Engineer: What is the target?

Analyst: An XdhC family protein from Nannocystis, possibly just one domain of it. The binder is a nanobody.

Engineer: Here is the target sequence: MSRRLSLSTANLAIFTAVTAVLDGVDRRSAALATVIARTGSAPQVIGARLLLHDDGQLRGTVGGGAIEAQVLAACRAVLDDRLPRRIAAHLVRDLGMCCGGSMEVFIEHLEPPRAEAHA

And the starting nanobody: QVQLVESGGGLAKPGGSLRLSCVATGTIPSIDRMGWYRQAPGKDRELVAEILRSGRAWYADSVKGRFTISRDDAKNAVYLQMSDLKSEDTAVYYCNIVIFARRGGEYIVNMYWGQGTRVTVSS

Structure prediction before any mutation:
């Protein structure tokens, strides 16, 4: 996905995928991460989202780099235990550089309805 | 203070195998996620494989079927068995662990990185 997409265009693709999971059209489960607060020079705006499917397919972004690695780690934990998480993600570098920003991210589990009426 | 000690990198021929090991030491609560990333020259660091406390593992498409990740929680260790190595697997491989610290109604993501171990696959 191109980084040049507007926030509303990027979110449309994510909400389309979310709807497909919740309608049972997509039988995979997913974790949906939403930036709900930010401080400093965090790379994304409030409302930015990413969606991680249980097969590893990723849609959207919350800014890339080390902050996104933290968010993705939390998404994988949500896929595993199905419990929502509210996390604080920080811009951190391997060389111990000063912190530039942080984000608060809410992550929720999405799963399709049980398959029942389908022959 | 958490320290990660990586080993097992080195030189391999195409089609060969290497086993990477990483042991976390220090005062360590239960580790929620362990993983391996790699970075080739001029490229971004990428996730290669990860394994959760439940034992559920995830692999990058480029390594599925060739690499196997495992963890030993008694030793706080994570391993990457690399088979059928290809030249495009050449990179510095970094061990990574994640520990969630609870603070009231939210989690702090504590992410720790090793120094890296070099893997070179050359014909």
């Amino acid at each position: 996905m191109s980084r040049r997409l507007s926030l509303s265009t990027a979110n449309l693709a994510i909400f389309t995928a979310v709807t497909a999971v919740l309608d049972g059209v997509d039988r995979r489960s997913a974790a949906l991460a939403t930036v709900i607060a930010r401080t400093g020079s965090a790379p994304q705006v409030i409302g930015a989202r990413l969606l991680l499917h249980d097969d590893g397919q990723l849609r959207g972004t919350v800014g890339g780099g080390a902050i996104e690695a933290q968010v993705l780690a939390a998404c994988r934990a949500v896929l595993d235990d199905r419990l929502p998480r509210r996390i604080a993600a920080h811009l951190v570098r391997d060389l111990g550089m000063c912190c530039g920003g942080s984000m608060e991210v809410f992550i929720e589990h999405l799963e399709p309805p049980r398959a029942e009426a389908h022959a | 203070q958490v320290q990660l000690v990586e080993s097992g990198g080195g030189l391999a021929k195409p089609g060969g195998s290497l086993r990477l090991s990483c042991v976390a030491t220090g005062t360590i609560p239960s580790i929620d996620r362990m993983g391996w990333y790699r970075q080739a020259p001029g490229k971004d660091r990428e996730l290669v494989a990860e394994i959760l406390r439940s034992g559920r593992a995830w692999y990058a498409d480029s390594v599925k079927g060739r690499f196997t990740i495992s963890r030993d929680d008694a030793k706080n260790a994570v391993y990457l068995q690399m088979s059928d190595l290809k030249s495009e697997d050449t990179a510095v491989y970094y061990c990574n662990i994640v520990i969630f610290a609870r603070r009231g109604g939210e989690y702090i993501v504590n992410m720790y990185w090793g120094q890296g171990t070099r893997v070179t696959v050359s014909s």

Where is the site?

Analyst: It spans a helical face of the target, including Q70, A73, R76 and D80, and neighboring strands, including R85 to A88. Residues are numbered sequentially along each chain, not by an antibody scheme. All structures and binding outcomes here come from computation, not measurement. Each step changes the nanobody and is compared with the parent, the best design so far.

Engineer: What does S54→R in CDR2 do?

Analyst: The modelled interface deteriorates. The serine hydrogen-bonds to target D80, and with arginine the complex cannot be placed reliably. Opposite charges might seem a good match, but the long side chain probably fits poorly where a small hydroxyl sits.

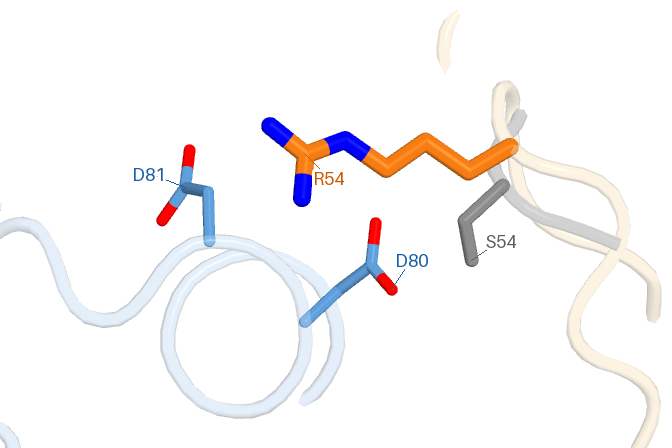
S54→R near target D80 and D81, with the old side chain gray, the new one orange and target residues blue. The close-ups each come from a single predicted structure, whose polar contacts are dashed; some don't hold up in repeat predictions, and the text doesn't count them.

Engineer: And E50→K, also in CDR2?

Analyst: The calculation strongly disfavors it. The glutamate lies against target R76 and forms a salt bridge with it, whereas the lysine variant has no dependable binding position. Reversing the charge likely turns attraction into repulsion.

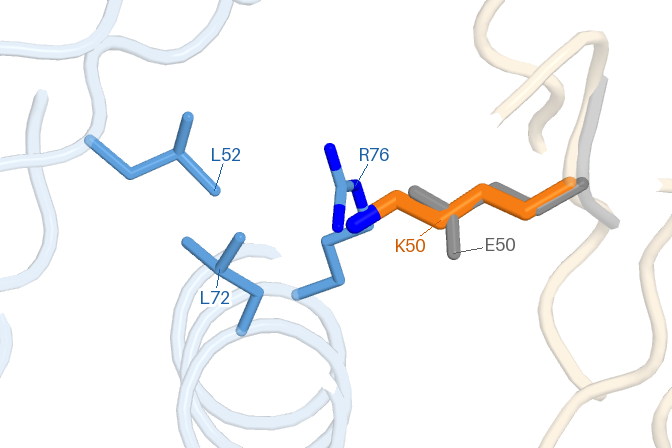
E50→K laid onto the parent's pose, with target L52, L72 and R76.

Engineer: What about E106→I in CDR3?

Analyst: The modelled interaction gets much stronger. The glutamate touches target R86 but sits close to the like charge of target E104. Isoleucine removes that charge and rests against R86, I87 and A88, while binder V109 gains backbone hydrogen bonding with target A88. Less repulsion and a branched side chain suited to strand pairing may both contribute. This becomes the parent.

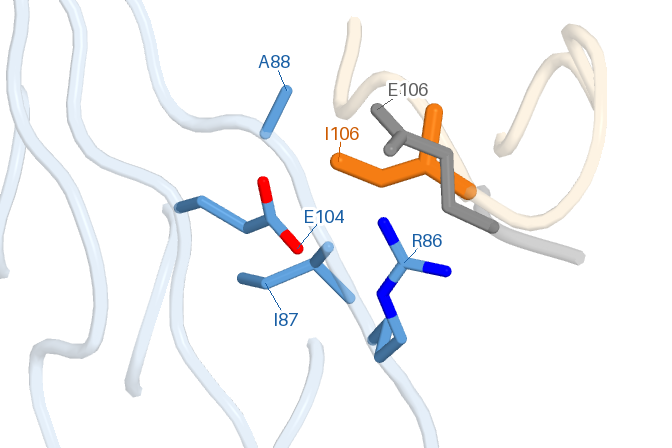
E106→I with target R86, I87, A88 and E104.

Engineer: How does P29→G in CDR1 fare?

Analyst: The predicted effect is neutral. Neither residue keeps a lasting contact with the target, and the extra flexibility of glycine brings no evident benefit. Proline stays.

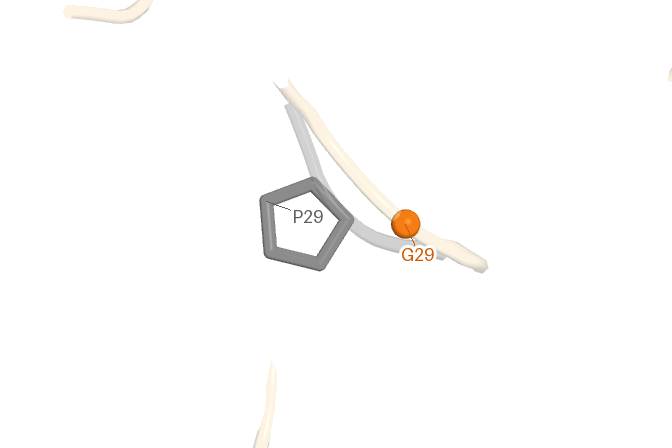
P29→G, with no target residue near enough to draw.

Engineer: And M111→D in CDR3?

Analyst: That is disfavored by the calculation. Methionine covers A69 and Q70 on the target helix, while aspartate leaves them and touches target R93. A short, charged side chain seems a poor substitute for that nonpolar cover.

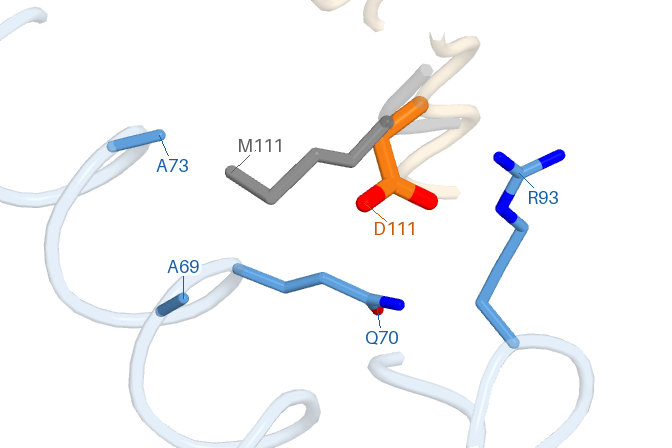
M111→D with target A69, Q70, A73 and R93.

Engineer: What happens with R103→K in the same loop?

Analyst: The modelled interface is about as good as before. Both residues are positive and neither engages the target consistently, so the parent is kept.

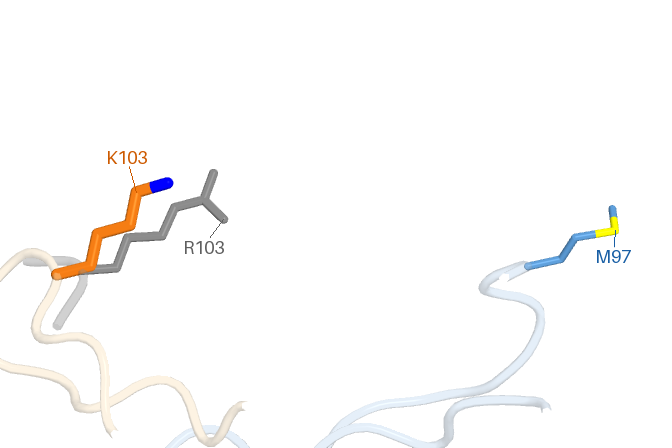
R103→K with target M97.

Engineer: What about R56→S in CDR2?

Analyst: The calculation has no real preference. Arginine forms a salt bridge with target D80 and hydrogen-bonds to the backbone of target L79, whereas serine only grazes D80. The lost contacts would suggest a cost, so they don't explain this result. Arginine stays.

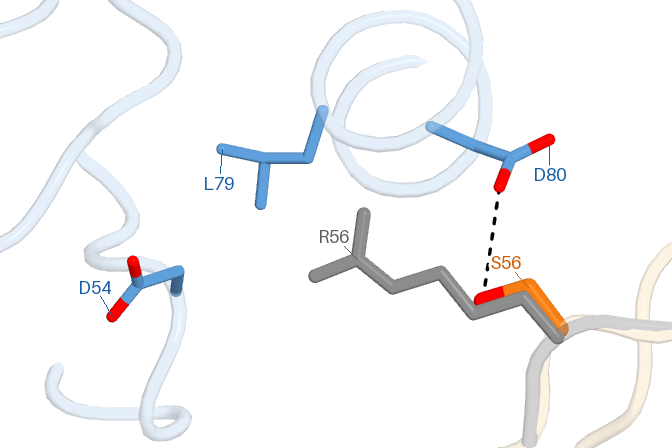
R56→S with target D54, L79 and D80.

Engineer: And Y107→K in CDR3?

Analyst: The predicted effect is strongly negative. Tyrosine rests on target I87, and its backbone hydrogen-bonds to the backbone of target R86 and A88. With lysine, the prediction settles on no trustworthy arrangement. Lysine could make the same backbone bonds, so the likelier cause is losing the ring or adding positive charge near target R85 and R86.

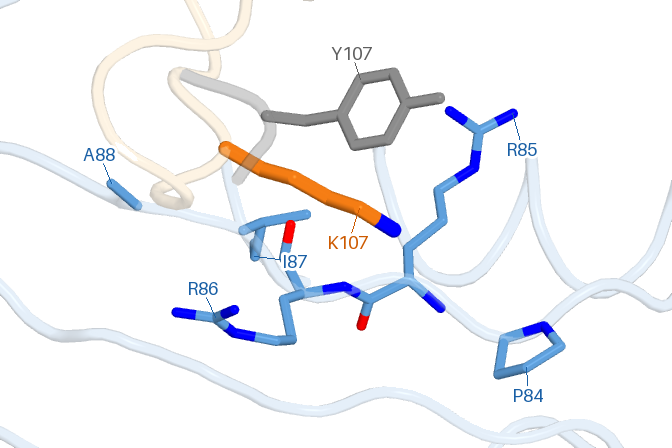
Y107→K laid onto the parent's pose, with target R85, R86, I87 and A88.

Engineer: What does N110→Y do, further along CDR3?

Analyst: The modelled interface improves. Asparagine has no persistent partner, but tyrosine reaches target R93. Aromatic rings sit well against arginine, which may account for the gain. The parent now carries I106 and Y110.

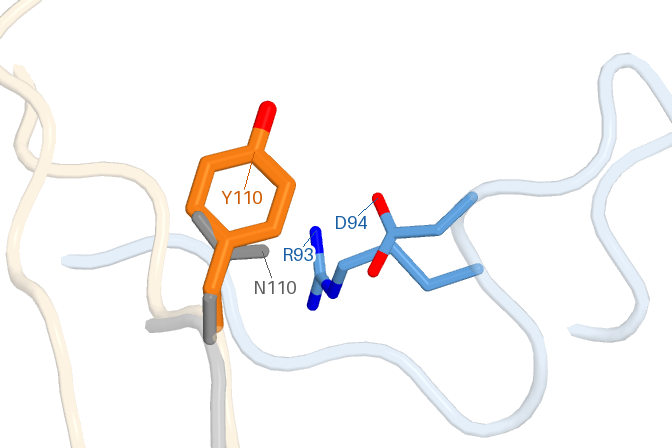
N110→Y with target R93 and D94.

Engineer: How about I108→T in that loop?

Analyst: The modelled interaction gets much weaker. Both residues only brush target A88 and H90, and the differences appear elsewhere. Binder R33 loses contact with target A73 and comes near the like charge of target R76, while binder E50 and L52 no longer lie snugly against R76. Isoleucine may support the loop shape that seats the nanobody, though its own contacts don't show this.

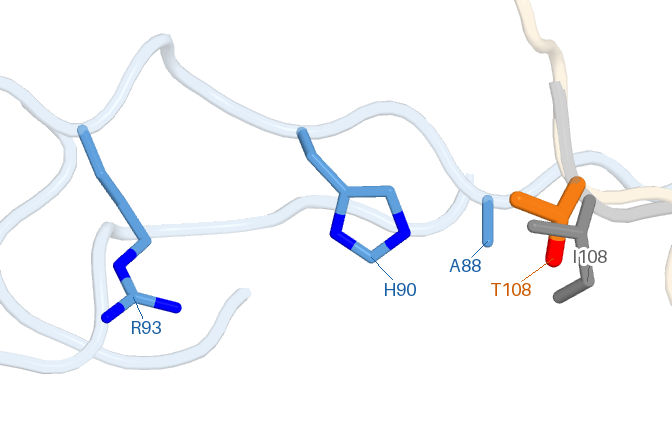
I108→T with target A88, H90 and R93.

Engineer: And G105→S, also in CDR3?

Analyst: The predicted effect is negligible. Glycine skims target R86 and serine hydrogen-bonds to it, but an exposed bond may do little more than replace one with water. Glycine stays.

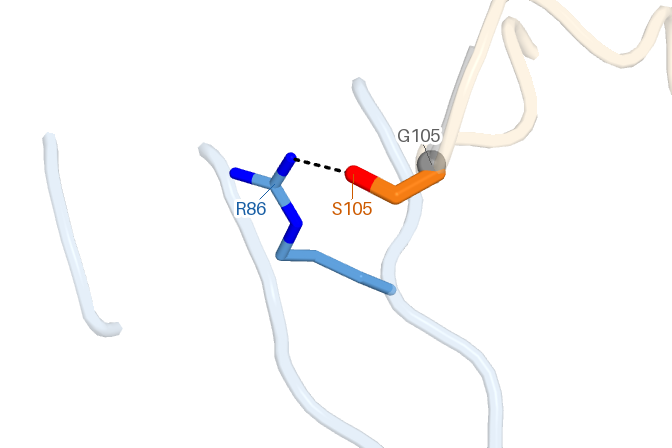
G105→S with target R86.

Engineer: What does P29→G do on the present parent?

Analyst: Again the calculation is indifferent. With Y110 in place, both residues still stay clear of the target, and the change is not kept.

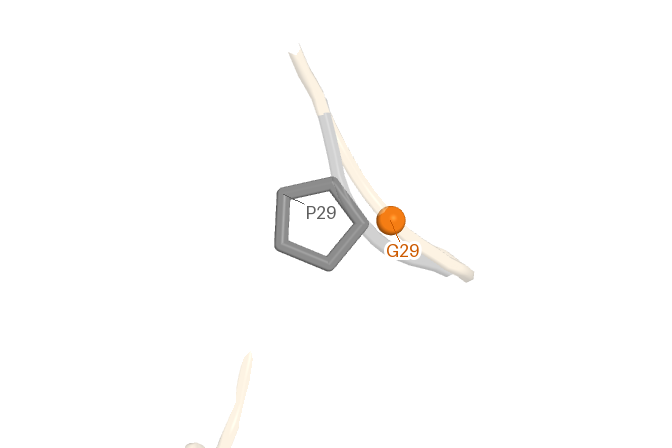
P29→G, with no target residue within drawing range.

Engineer: What about G55→R in CDR2?

Analyst: The modelled interaction holds about level. Like glycine, arginine finds no regular partner on the target, so its bulk and charge presumably end up in solvent. The parent stands.

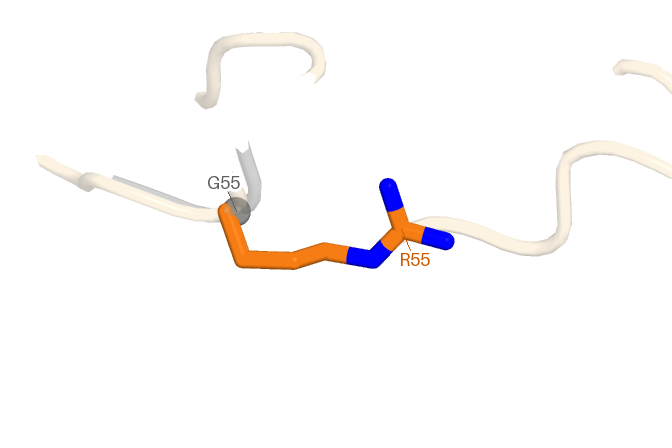
G55→R, with no target residue close enough to show.

Engineer: And R33→D in CDR1?

Analyst: It is favored by the calculation. Arginine lies against target A73, which aspartate only just reaches. Binder F100 now contacts A73 and binder W58 gains target D54 and L79, although binder L52 loses target R76. Removing a long, positive side chain near R76 may let the neighbors settle better. D33 joins the parent.

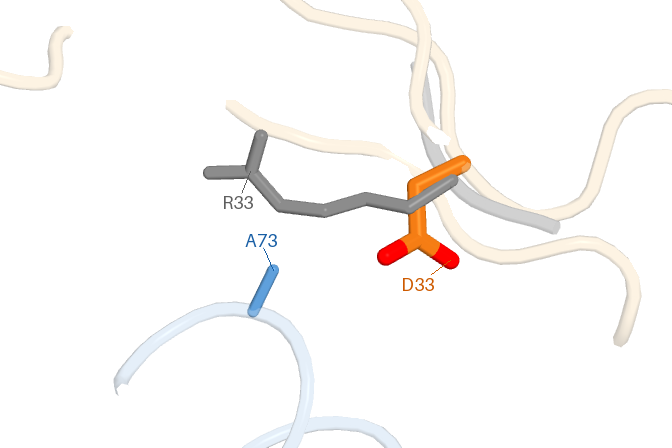
R33→D with target A73.

Engineer: How does I106→V in CDR3 compare?

Analyst: The modelled interface is essentially as good. Valine keeps the contacts with target R86, I87 and A88 and gives up the one with E104. Either branched, nonpolar residue appears to serve, and isoleucine is retained.

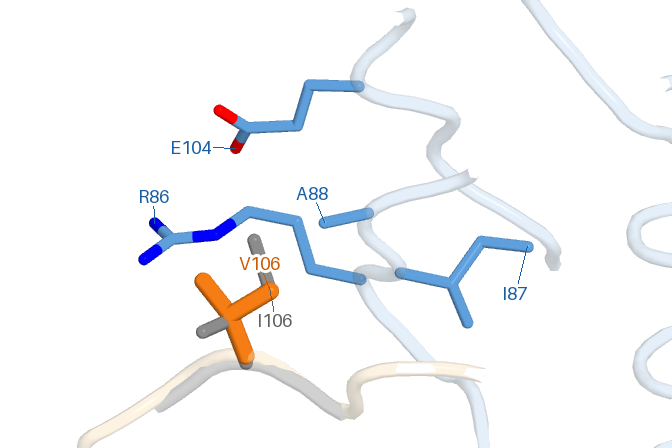
I106→V with target R86, I87, A88 and E104.

Engineer: What happens with F100→A in CDR3?

Analyst: The modelled interface deteriorates sharply. Phenylalanine covers target A73, A74 and A77, while alanine makes only a faint contact with target R85. Those small alanines form a shallow nonpolar patch that seems to need a large partner.

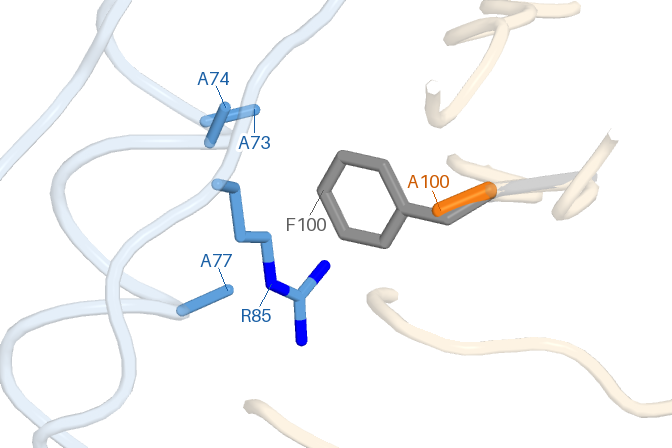
F100→A with target A73, A74, A77 and R85.

Engineer: And E50→Y in CDR2?

Analyst: The predicted effect is negative. Tyrosine still lies against target R76, and binder L52 regains contact with it, but the salt bridge is gone. Together with the larger loss for lysine, this suggests that the negative charge matters. Glutamate stays.

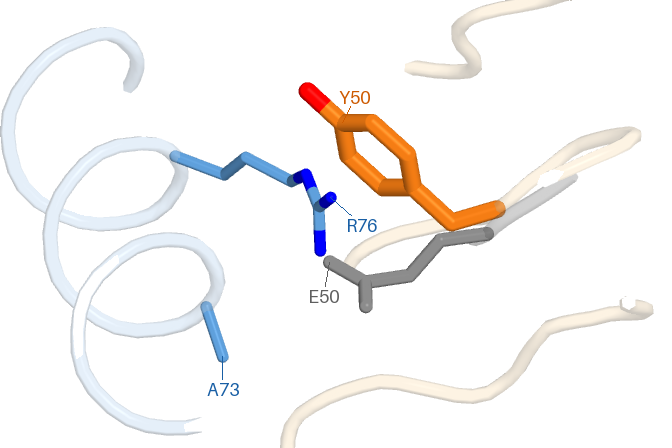
E50→Y with target A73 and R76.

Engineer: What about F100→D in CDR3?

Analyst: The calculation disfavors it heavily. The ring's cover over target A73, A74 and A77 is removed, and no reliable complex emerges. As with alanine, nonpolar bulk is lost, and a charge on that patch probably adds to the cost.

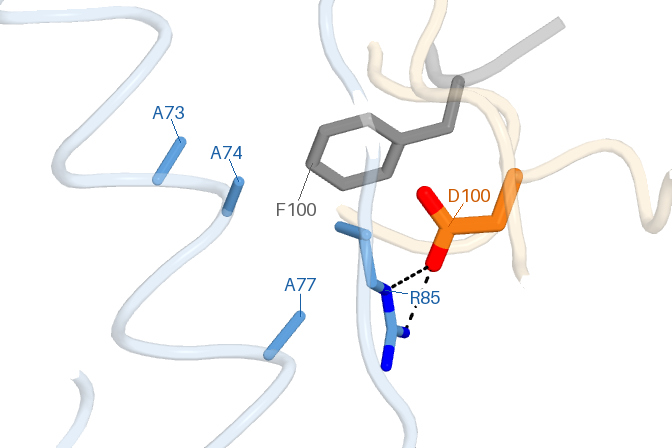
F100→D with target A73, A74, A77 and R85.

Engineer: Which design comes out best?

Analyst: The one with R33→D, E106→I and N110→Y. Its modelled interaction is much stronger than the starting nanobody's, and its interface is predicted with confidence. Its sequence is: QVQLVESGGGLAKPGGSLRLSCVATGTIPSIDDMGWYRQAPGKDRELVAEILRSGRAWYADSVKGRFTISRDDAKNAVYLQMSDLKSEDTAVYYCNIVIFARRGGIYIVYMYWGQGTRVTVSS

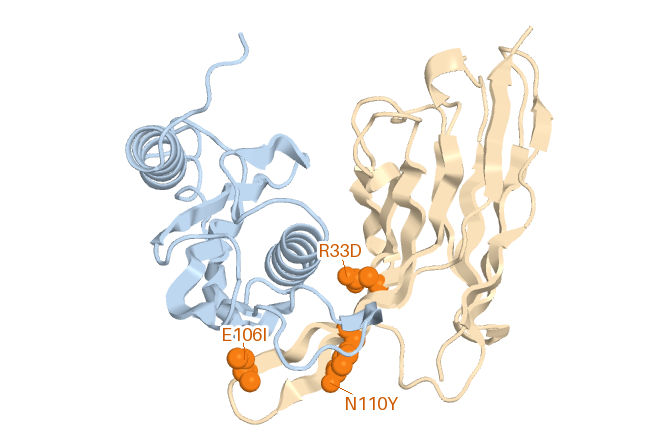
The final complex, with the target pale blue, the binder pale orange and the changed side chains as orange spheres.

Engineer: So what does this target want from a binder?

Analyst: Along the helix, the predictions favor a large nonpolar side chain at binder 100 over the alanine patch, methionine at 111 over A69 and Q70, an acid at 50 facing R76, and a small hydrogen-bonding residue at 54 facing D80. Aspartate is preferred to arginine at 33. Binder L52, W58 and V98 also make contacts here, but no step tests them.

Along the strand, they favor backbone pairing through binder Y107 and V109, isoleucine or valine at 106, and isoleucine at 108, perhaps for support. Tyrosine is favored at 110, although its contact with target R93 is not a steady feature of the final model. The changes at binder 29, 55, 56, 103 and 105 make little predicted difference.

They argue against positive charge at binder 50 or 107, arginine at 54, an acid at 106 or 111, threonine at 108, and a small or charged residue at 100.